The target was the ribonuclease VapC from an Acidobacteriota bacterium.

Target sequence: MRTCLVDTGPFVSYLDREDTTHVDVADFLNNFKGRLTTTGAVIGEVMYFISELPYGPVSFAEFLIASQTHIVPLTASREVLSAAELMHRYRDTPMDFADATLVLLSEQTGTTEILTLDRRGFSTYRTAKGKAFSLVLR

Starting nanobody, numbered sequentially along the chain: EVQLVESGGGLVQPGGSLRLSCAASGYNFRLFAFGWYRQAPGKGREFVAAISPVGRTEYADSVKGRFTISRDNSKNTVYLQMNSLRAEDTAVYYCAAAYYFGSEPAYWGQGTQVTVSS

Folding the sequences together gives this model.
Amino acid sequence: MRTCLVDTGPFVSYLDREDTTHVDVADFLNNFKGRLTTTGAVIGEVMYFISELPYGPVSFAEFLIASQTHIVPLTASREVLSAAELMHRYRDTPMDFADATLVLLSEQTGTTEILTLDRRGFSTYRTAKGKAFSLVLR
Amino acid sequence: EVQLVESGGGLVQPGGSLRLSCAASGYNFRLFAFGWYRQAPGKGREFVAAISPVGRTEYADSVKGRFTISRDNSKNTVYLQMNSLRAEDTAVYYCAAAYYFGSEPAYWGQGTQVTVSS
Repeated sequence: MRTCLVDTGPFVSYLDREDTTHVDVADFLNNFKGRLTTTGAVIGEVMYFISELPYGPVSFAEFLIASQTHIVPLTASREVLSAAELMHRYRDTPMDFADATLVLLSEQTGTTEILTLDRRGFSTYRTAKGKAFSLVLR
Repeated sequence: EVQLVESGGGLVQPGGSLRLSCAASGYNFRLFAFGWYRQAPGKGREFVAAISPVGRTEYADSVKGRFTISRDNSKNTVYLQMNSLRAEDTAVYYCAAAYYFGSEPAYWGQGTQVTVSS
């Protein structure tokens, strides 16, 4: 079964029809036949950005339920340390915490396909084994 | 693209019942919110009912208690059960799909006529 990581940007874009990338993101999600996966940090970030949208938080929660998106918490103190070490390594990019948790999730699952709007960041990041991410949006 | 095809309309006496169906084609039916709208001759299109991807519902005040929206994700179909029909329910009924509950519809069906008359 095909698995795809999902970053904050695509979730926010999907919930805002006025966003310039909405159509591309919606098209991908409507045709994707695999499992979506993401992290607790991404969820928190999305909720922050969409809190002002009409029905934003509820619509996001309903999307997560309906799509059966797998959410990995990554909240143990040792996982926070691992994410912080990635943020330090990529401090010149820079890498934020949510990005770091997606790299950790990739390392845990072996998944390198990612839906993201941050092409510069995810073109730069590598897993511990040196694998590059495969960005599904062009 | 999502394509929506309504069926089940017809002529019915006041107090009667009809069940409308909306067959949706397209992948990931389960991610869409759906709604029913209606348009009487010479009037604007008005909201009737909506159902979210997880089954939460909302109804126009004029139909509460008489109409029930439902969905069957295994059949990619949305239903509108209309009971206790009145003459003022006469309209073309449209199925609509939205990317999420509460947003403007992105896709519309062609409509099915419901006529309530003696």

All structures and binding effects here were computed, and experiments might show something different.

The first step was N28G/S52N. In the binder's CDR1, N28 had rested against target N30 and hydrogen-bonded to the backbone of L29 and N30, while S52 in CDR2 had hydrogen-bonded to target E62. The prediction was a much worse binder, so the starting design remained the incumbent, the best design so far. The mutant could not be placed reliably on the target. Removing one bonding side chain and enlarging the other may each have contributed.

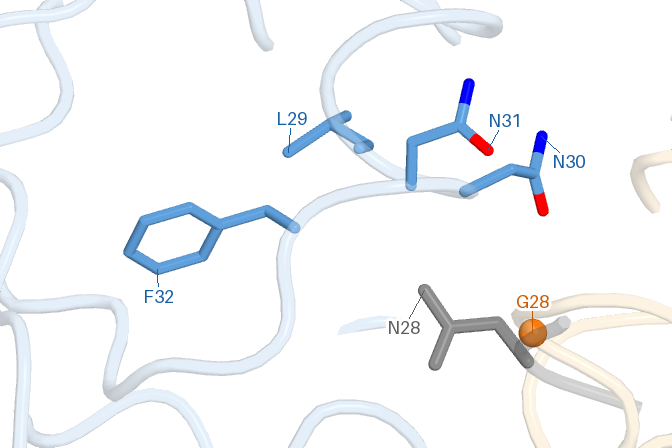
N28G beside target L29, N30, N31 and F32, with the old side chain gray, the new residue orange and the target blue. Throughout, dashed lines are the polar contacts of just the one model drawn; the discussion ignores those that don't recur across predictions.

Next came N28L/F101Y/E104T. Binder N28 had made the contacts just described, and in CDR3, F101 and E104 had used their backbones to bond to target S59 and R17, respectively. The mutant showed a large predicted gain in affinity and became the incumbent. L28 lay against target A26, L29 and N30. Y101 kept its backbone bond and settled against target Y55, V58 and E62, while T104 added a side-chain hydrogen bond to R17. Binder Y100 also traded its contact with target S59 for Y14 and R17. Broader packing plausibly helped, though no single mutation could be credited.

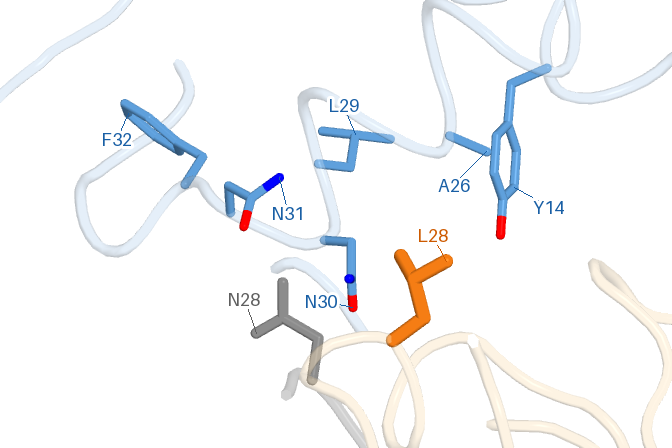
N28L with target Y14, A26, L29 and N30.

In G26S/L31F, binder G26 had only grazed target N30, whereas L31 had sat against a helical patch formed by target F63, A66 and S67. Predicted affinity stood far below that of the incumbent, and the pair was dropped. S26 made no lasting contact, and F31 touched the same residues as leucine had, so the contacts did not explain the loss.

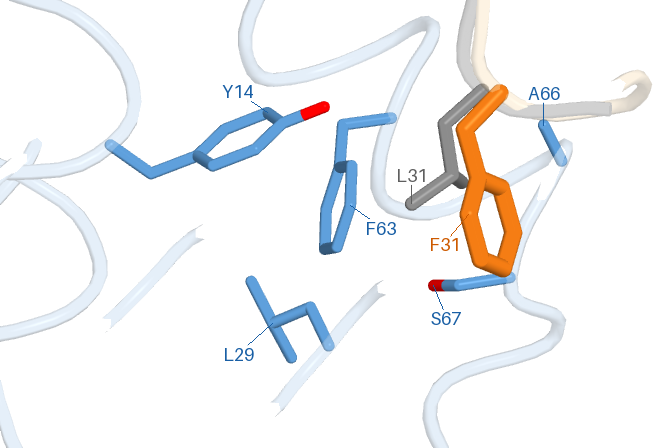
L31F with target F63, A66 and S67.

Y99F/Y100H/Y101F changed the run of tyrosines in CDR3. Y99 had lain against target Y14, H22 and A26, with a backbone bond to Y14. Y100 had touched target Y14, L15 and R17 and bonded to the backbone of L15 and R17, and Y101 had covered target Y55, V58 and E62. This gave a worse binder in the prediction and was not kept. F99 retained its packing without the backbone bond. H100 still bonded to L15 but exchanged Y14 and R17 for S59, and F101 kept only its backbone bond to S59. The tyrosine hydroxyl at 101 may have helped seat the ring, although the mutations were not tested separately.

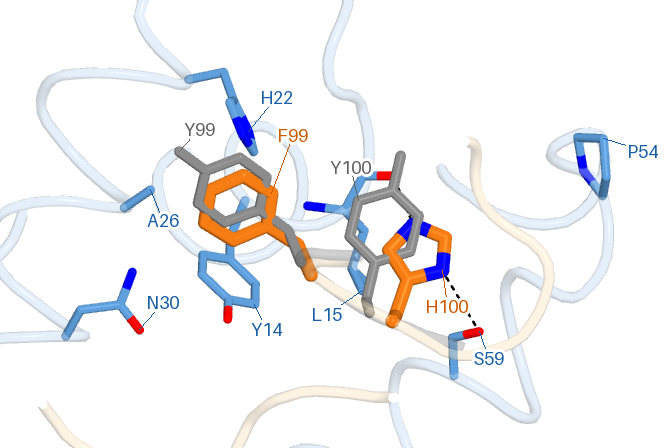
Y100H and Y99F with target Y14, L15, H22, A26 and S59.

The following step was Y27N/A98S. Binder Y27 had leaned on target L29 and N30, with a backbone bond to N30, while A98 had no persistent target contact. The design gained predicted affinity over the incumbent and replaced it. N27 kept the backbone bond and the packing at N30, and added hydrogen bonds to the backbone of N30 and to target K33. A small amide, able both to donate and to accept hydrogen bonds, probably suited this polar helix end. S98 also made no steady contact, but an indirect contribution remained possible.

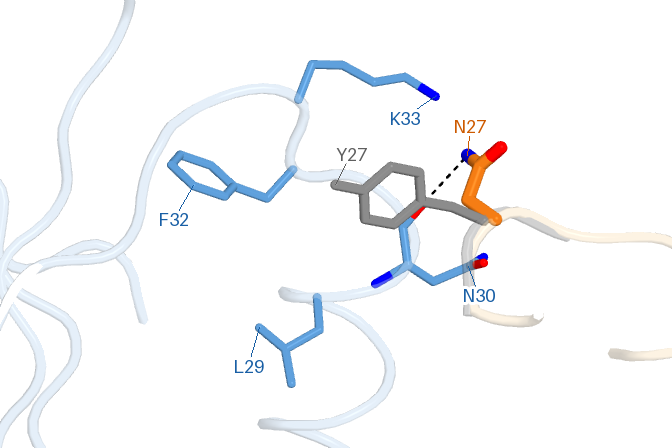
Y27N with target L29, N30, F32 and K33.

S52H/A106L altered the binder serine that had bonded to target E62 and an alanine that had brushed target R17. Computed affinity fell far below that of the incumbent, which stayed in place. No dependable binding arrangement emerged. Both mutations put bulk where a small residue had been, so crowding was one possible cause.

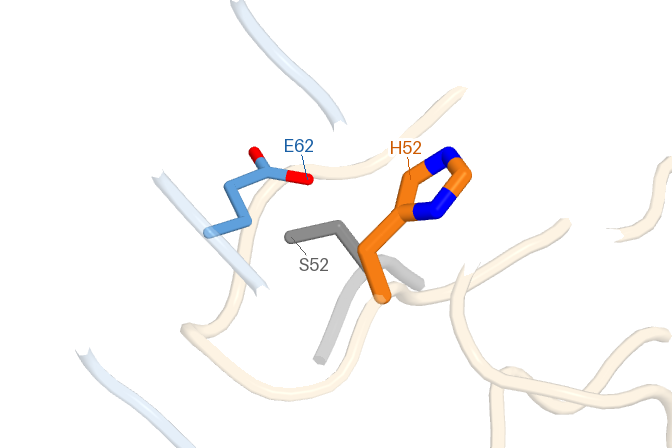
S52H with target E62.

In P53Y/A106W, binder P53 had made only glancing contact with target E62 and A66, as A106 had with R17. The result was a much worse predicted binder, and it was discarded. Again the complex could not be modelled with confidence. Light contact need not mean room for a large ring, and losing the proline may also have loosened CDR2.

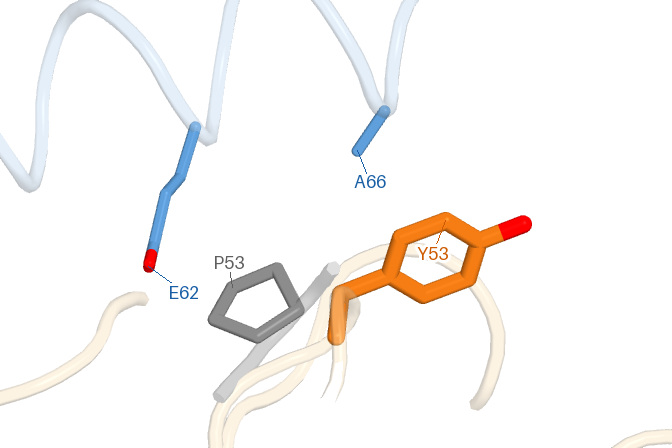
P53Y with target E62 and A66.

R56G/Y99T/Y101L spanned CDR2 and CDR3. R56 had formed a salt bridge with target E62, Y99 had packed against target Y14, H22 and A26, and Y101 against target Y55, V58, S59 and E62. The mutant showed a large loss in predicted affinity relative to the incumbent and was set aside. Its position on the target was too uncertain to read contacts from. Giving up a charge pair and both aromatic rings at once probably removed too much of the interface.

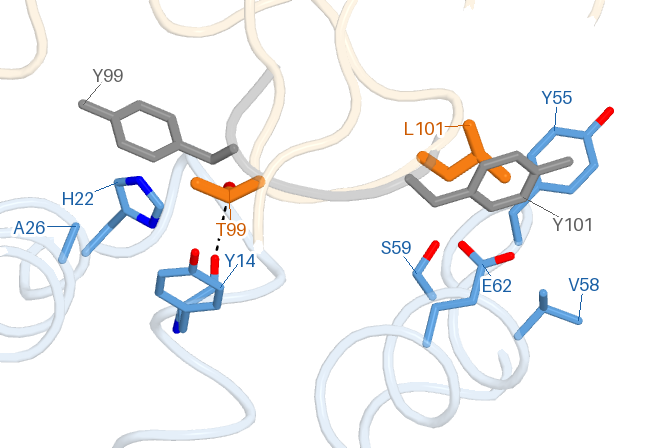
Y99T and Y101L with target Y14, H22, A26, Y55, V58, S59 and E62.

Then came L28Y/T104A. Binder L28 had nestled against target L29 and N30, and T104 had bonded to target R17 through both backbone and side chain. Modelled affinity stood below that of the incumbent, so neither mutation was carried forward. Y28 touched N30 and hydrogen-bonded to target N31 but left L29, and neighbouring binder N27 lost its hold on N30. A104 retained only the backbone bond. The new bond apparently did not repay the interactions lost.

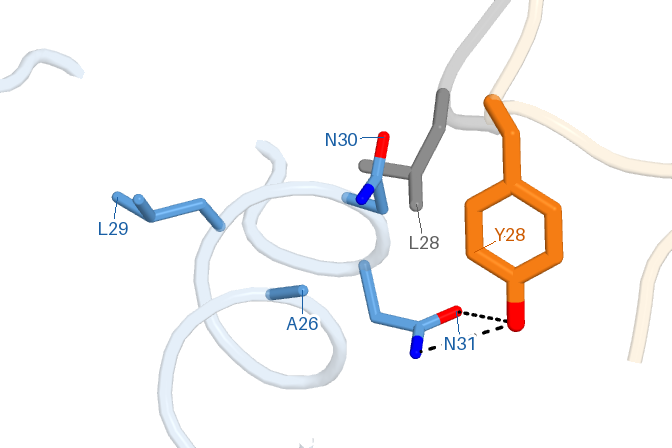
L28Y with target A26, L29, N30 and N31.

Y100F/Y101F removed just the hydroxyl from each ring. Binder Y100 had bonded to the backbone of target L15 and R17 while touching those residues and Y14, and Y101 had lain along the target helix from Y55 to E62. The prediction was a much worse binder, and the tyrosines stayed. F100 touched L15 and S59 with no hydrogen bonds, and F101 lost its packing, keeping only the backbone bond to S59. At least one hydroxyl therefore appeared to matter, perhaps both for bonding and for positioning its ring.

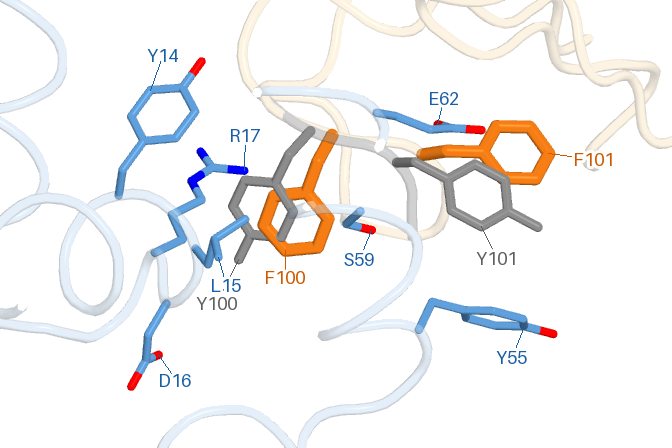
Y100F and Y101F with target Y14, L15, R17, Y55, S59 and E62.

In Y99F/S103G, binder Y99 had rested on target Y14, H22 and A26 with a backbone bond to Y14, and S103 had only skimmed target R17. The design showed a gain in predicted affinity and became the incumbent. F99 preserved the tyrosine's contacts and also reached R17, while G103 had no stable contact. Elsewhere, binder A106 came to rest on R17 and the backbone of binder V54 bonded to target E62. Position 99 seemed not to need a hydroxyl, and glycine may have let the loop settle, but their shares in the gain were unresolved.

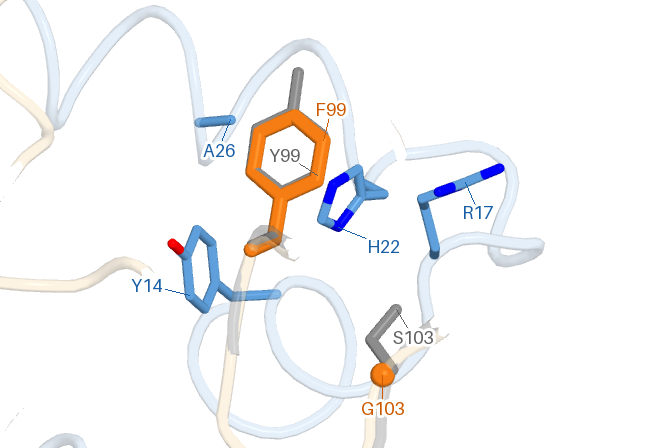
Y99F and S103G with target Y14, R17, H22 and A26.

L31M/R56N replaced the binder leucine on target F63, A66 and S67 and the arginine paired with target E62. Expected affinity was lower than the incumbent's, and the pair was rejected. M31 kept F63 and S67 but lost A66, and N56 offered E62 a neutral hydrogen bond in place of the salt bridge. The newly gained contacts of binder V54 and A106 also disappeared. Poorer packing, the missing charge or both could have accounted for the loss.

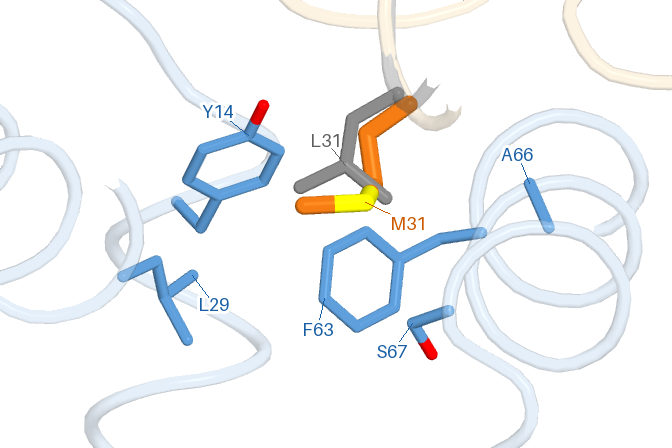
L31M with target F63, A66 and S67.

The next step was Y100H/Y101H. Binder Y100 had touched target Y14 and L15 and bonded to the backbone of L15 and R17, while Y101 had covered target Y55, V58, S59 and E62. This made a much worse binder by prediction, leaving the incumbent unchanged. H100 bonded to L15 and S59 but lost Y14 and R17, and H101 hardly reached the helix, losing even the backbone bond to S59. Although aromatic and polar, histidine was probably too short to stand in for tyrosine.

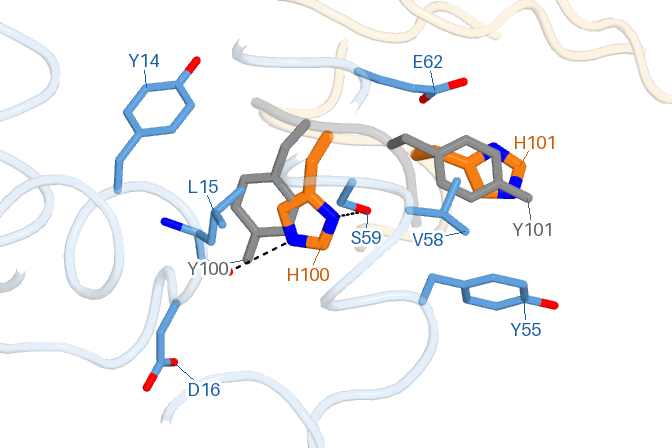
Y100H and Y101H with target Y14, L15, Y55, V58, S59 and E62.

In L31H/F99L/Y100L, binder L31 had occupied the target's F63, A66 and S67 patch, F99 had lain against target Y14, R17, H22 and A26, and Y100 had held target Y14, L15 and R17. The mutant suffered a large loss in computed affinity and was not kept. It was modelled in a different orientation, with L99 taking over the patch vacated by residue 31. H31 bonded to target E62 and touched I65 and A66, while L100 touched target Y14, L15 and S59. These contacts reflected a rearranged complex, suggesting that the replaced residues had together helped fix the orientation.

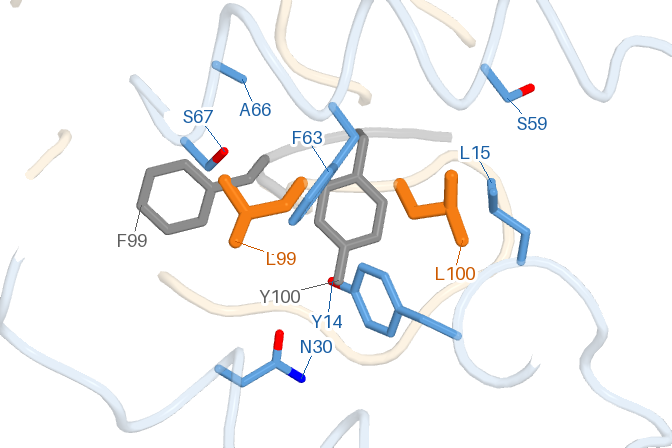
F99L and Y100L, with the old binder laid onto the new pose, beside target Y14, L15, S59, F63, A66 and S67.

Y100N/Y101W again changed the binder tyrosines that had bonded to the target backbone at L15 and R17 and covered the helix from Y55 to E62. Predicted affinity stood below that of the incumbent, which was retained. N100 bonded to L15 and touched target S59 but lost Y14 and R17. W101 kept the backbone bond to S59 yet packed only against Y55, and binder V54 and F99 lost their backbone bonds. Neither a short amide nor a larger ring seemed to reproduce tyrosine's fit.

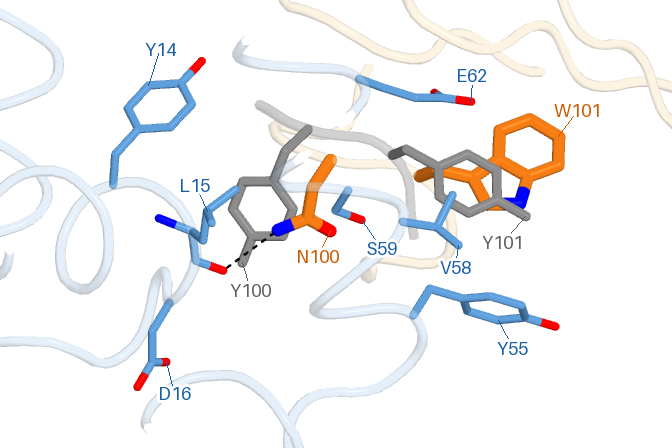
Y101W and Y100N with target Y14, L15, Y55, V58, S59 and E62.

The best design overall carried Y27N/N28L/A98S/Y99F/F101Y/S103G/E104T. It was predicted to bind far better than the starting nanobody, with a confidently modelled interface.

Final sequence: EVQLVESGGGLVQPGGSLRLSCAASGNLFRLFAFGWYRQAPGKGREFVAAISPVGRTEYADSVKGRFTISRDNSKNTVYLQMNSLRAEDTAVYYCAASFYYGGTPAYWGQGTQVTVSS

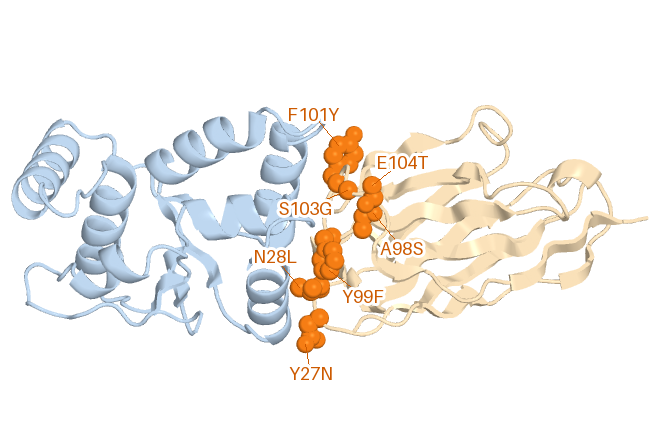
The final complex, with the target pale blue, the binder pale orange and the side chains that differ from the start as orange spheres.

Against this target, the predictions favored an aromatic CDR3 core. Position 99 suited a ring, with no need for a hydroxyl, against target Y14, R17, H22 and A26. Tyrosine was preferred at 100, to reach the target backbone at L15 and R17, and at 101, to cover target Y55, V58, S59 and E62. Binder T104 and P105 held target R17 through their backbones, with the small A106 alongside.

In CDR1, the favored design had a small polar residue at 27 for target N30, leucine at 28 for target L29 and N30, and leucine at 31 for target F63, A66 and S67. In CDR2, it surrounded target E62 with the compact S52, P53 and V54 and the positively charged R56.

The predictions disfavored designs that added bulk at binder positions 52, 53 or 106, put glycine or tyrosine at 28, replaced L31, removed the charge at 56 or the ring at 99, or replaced Y100 or Y101. Because every step combined mutations, each single-position preference remained an inference.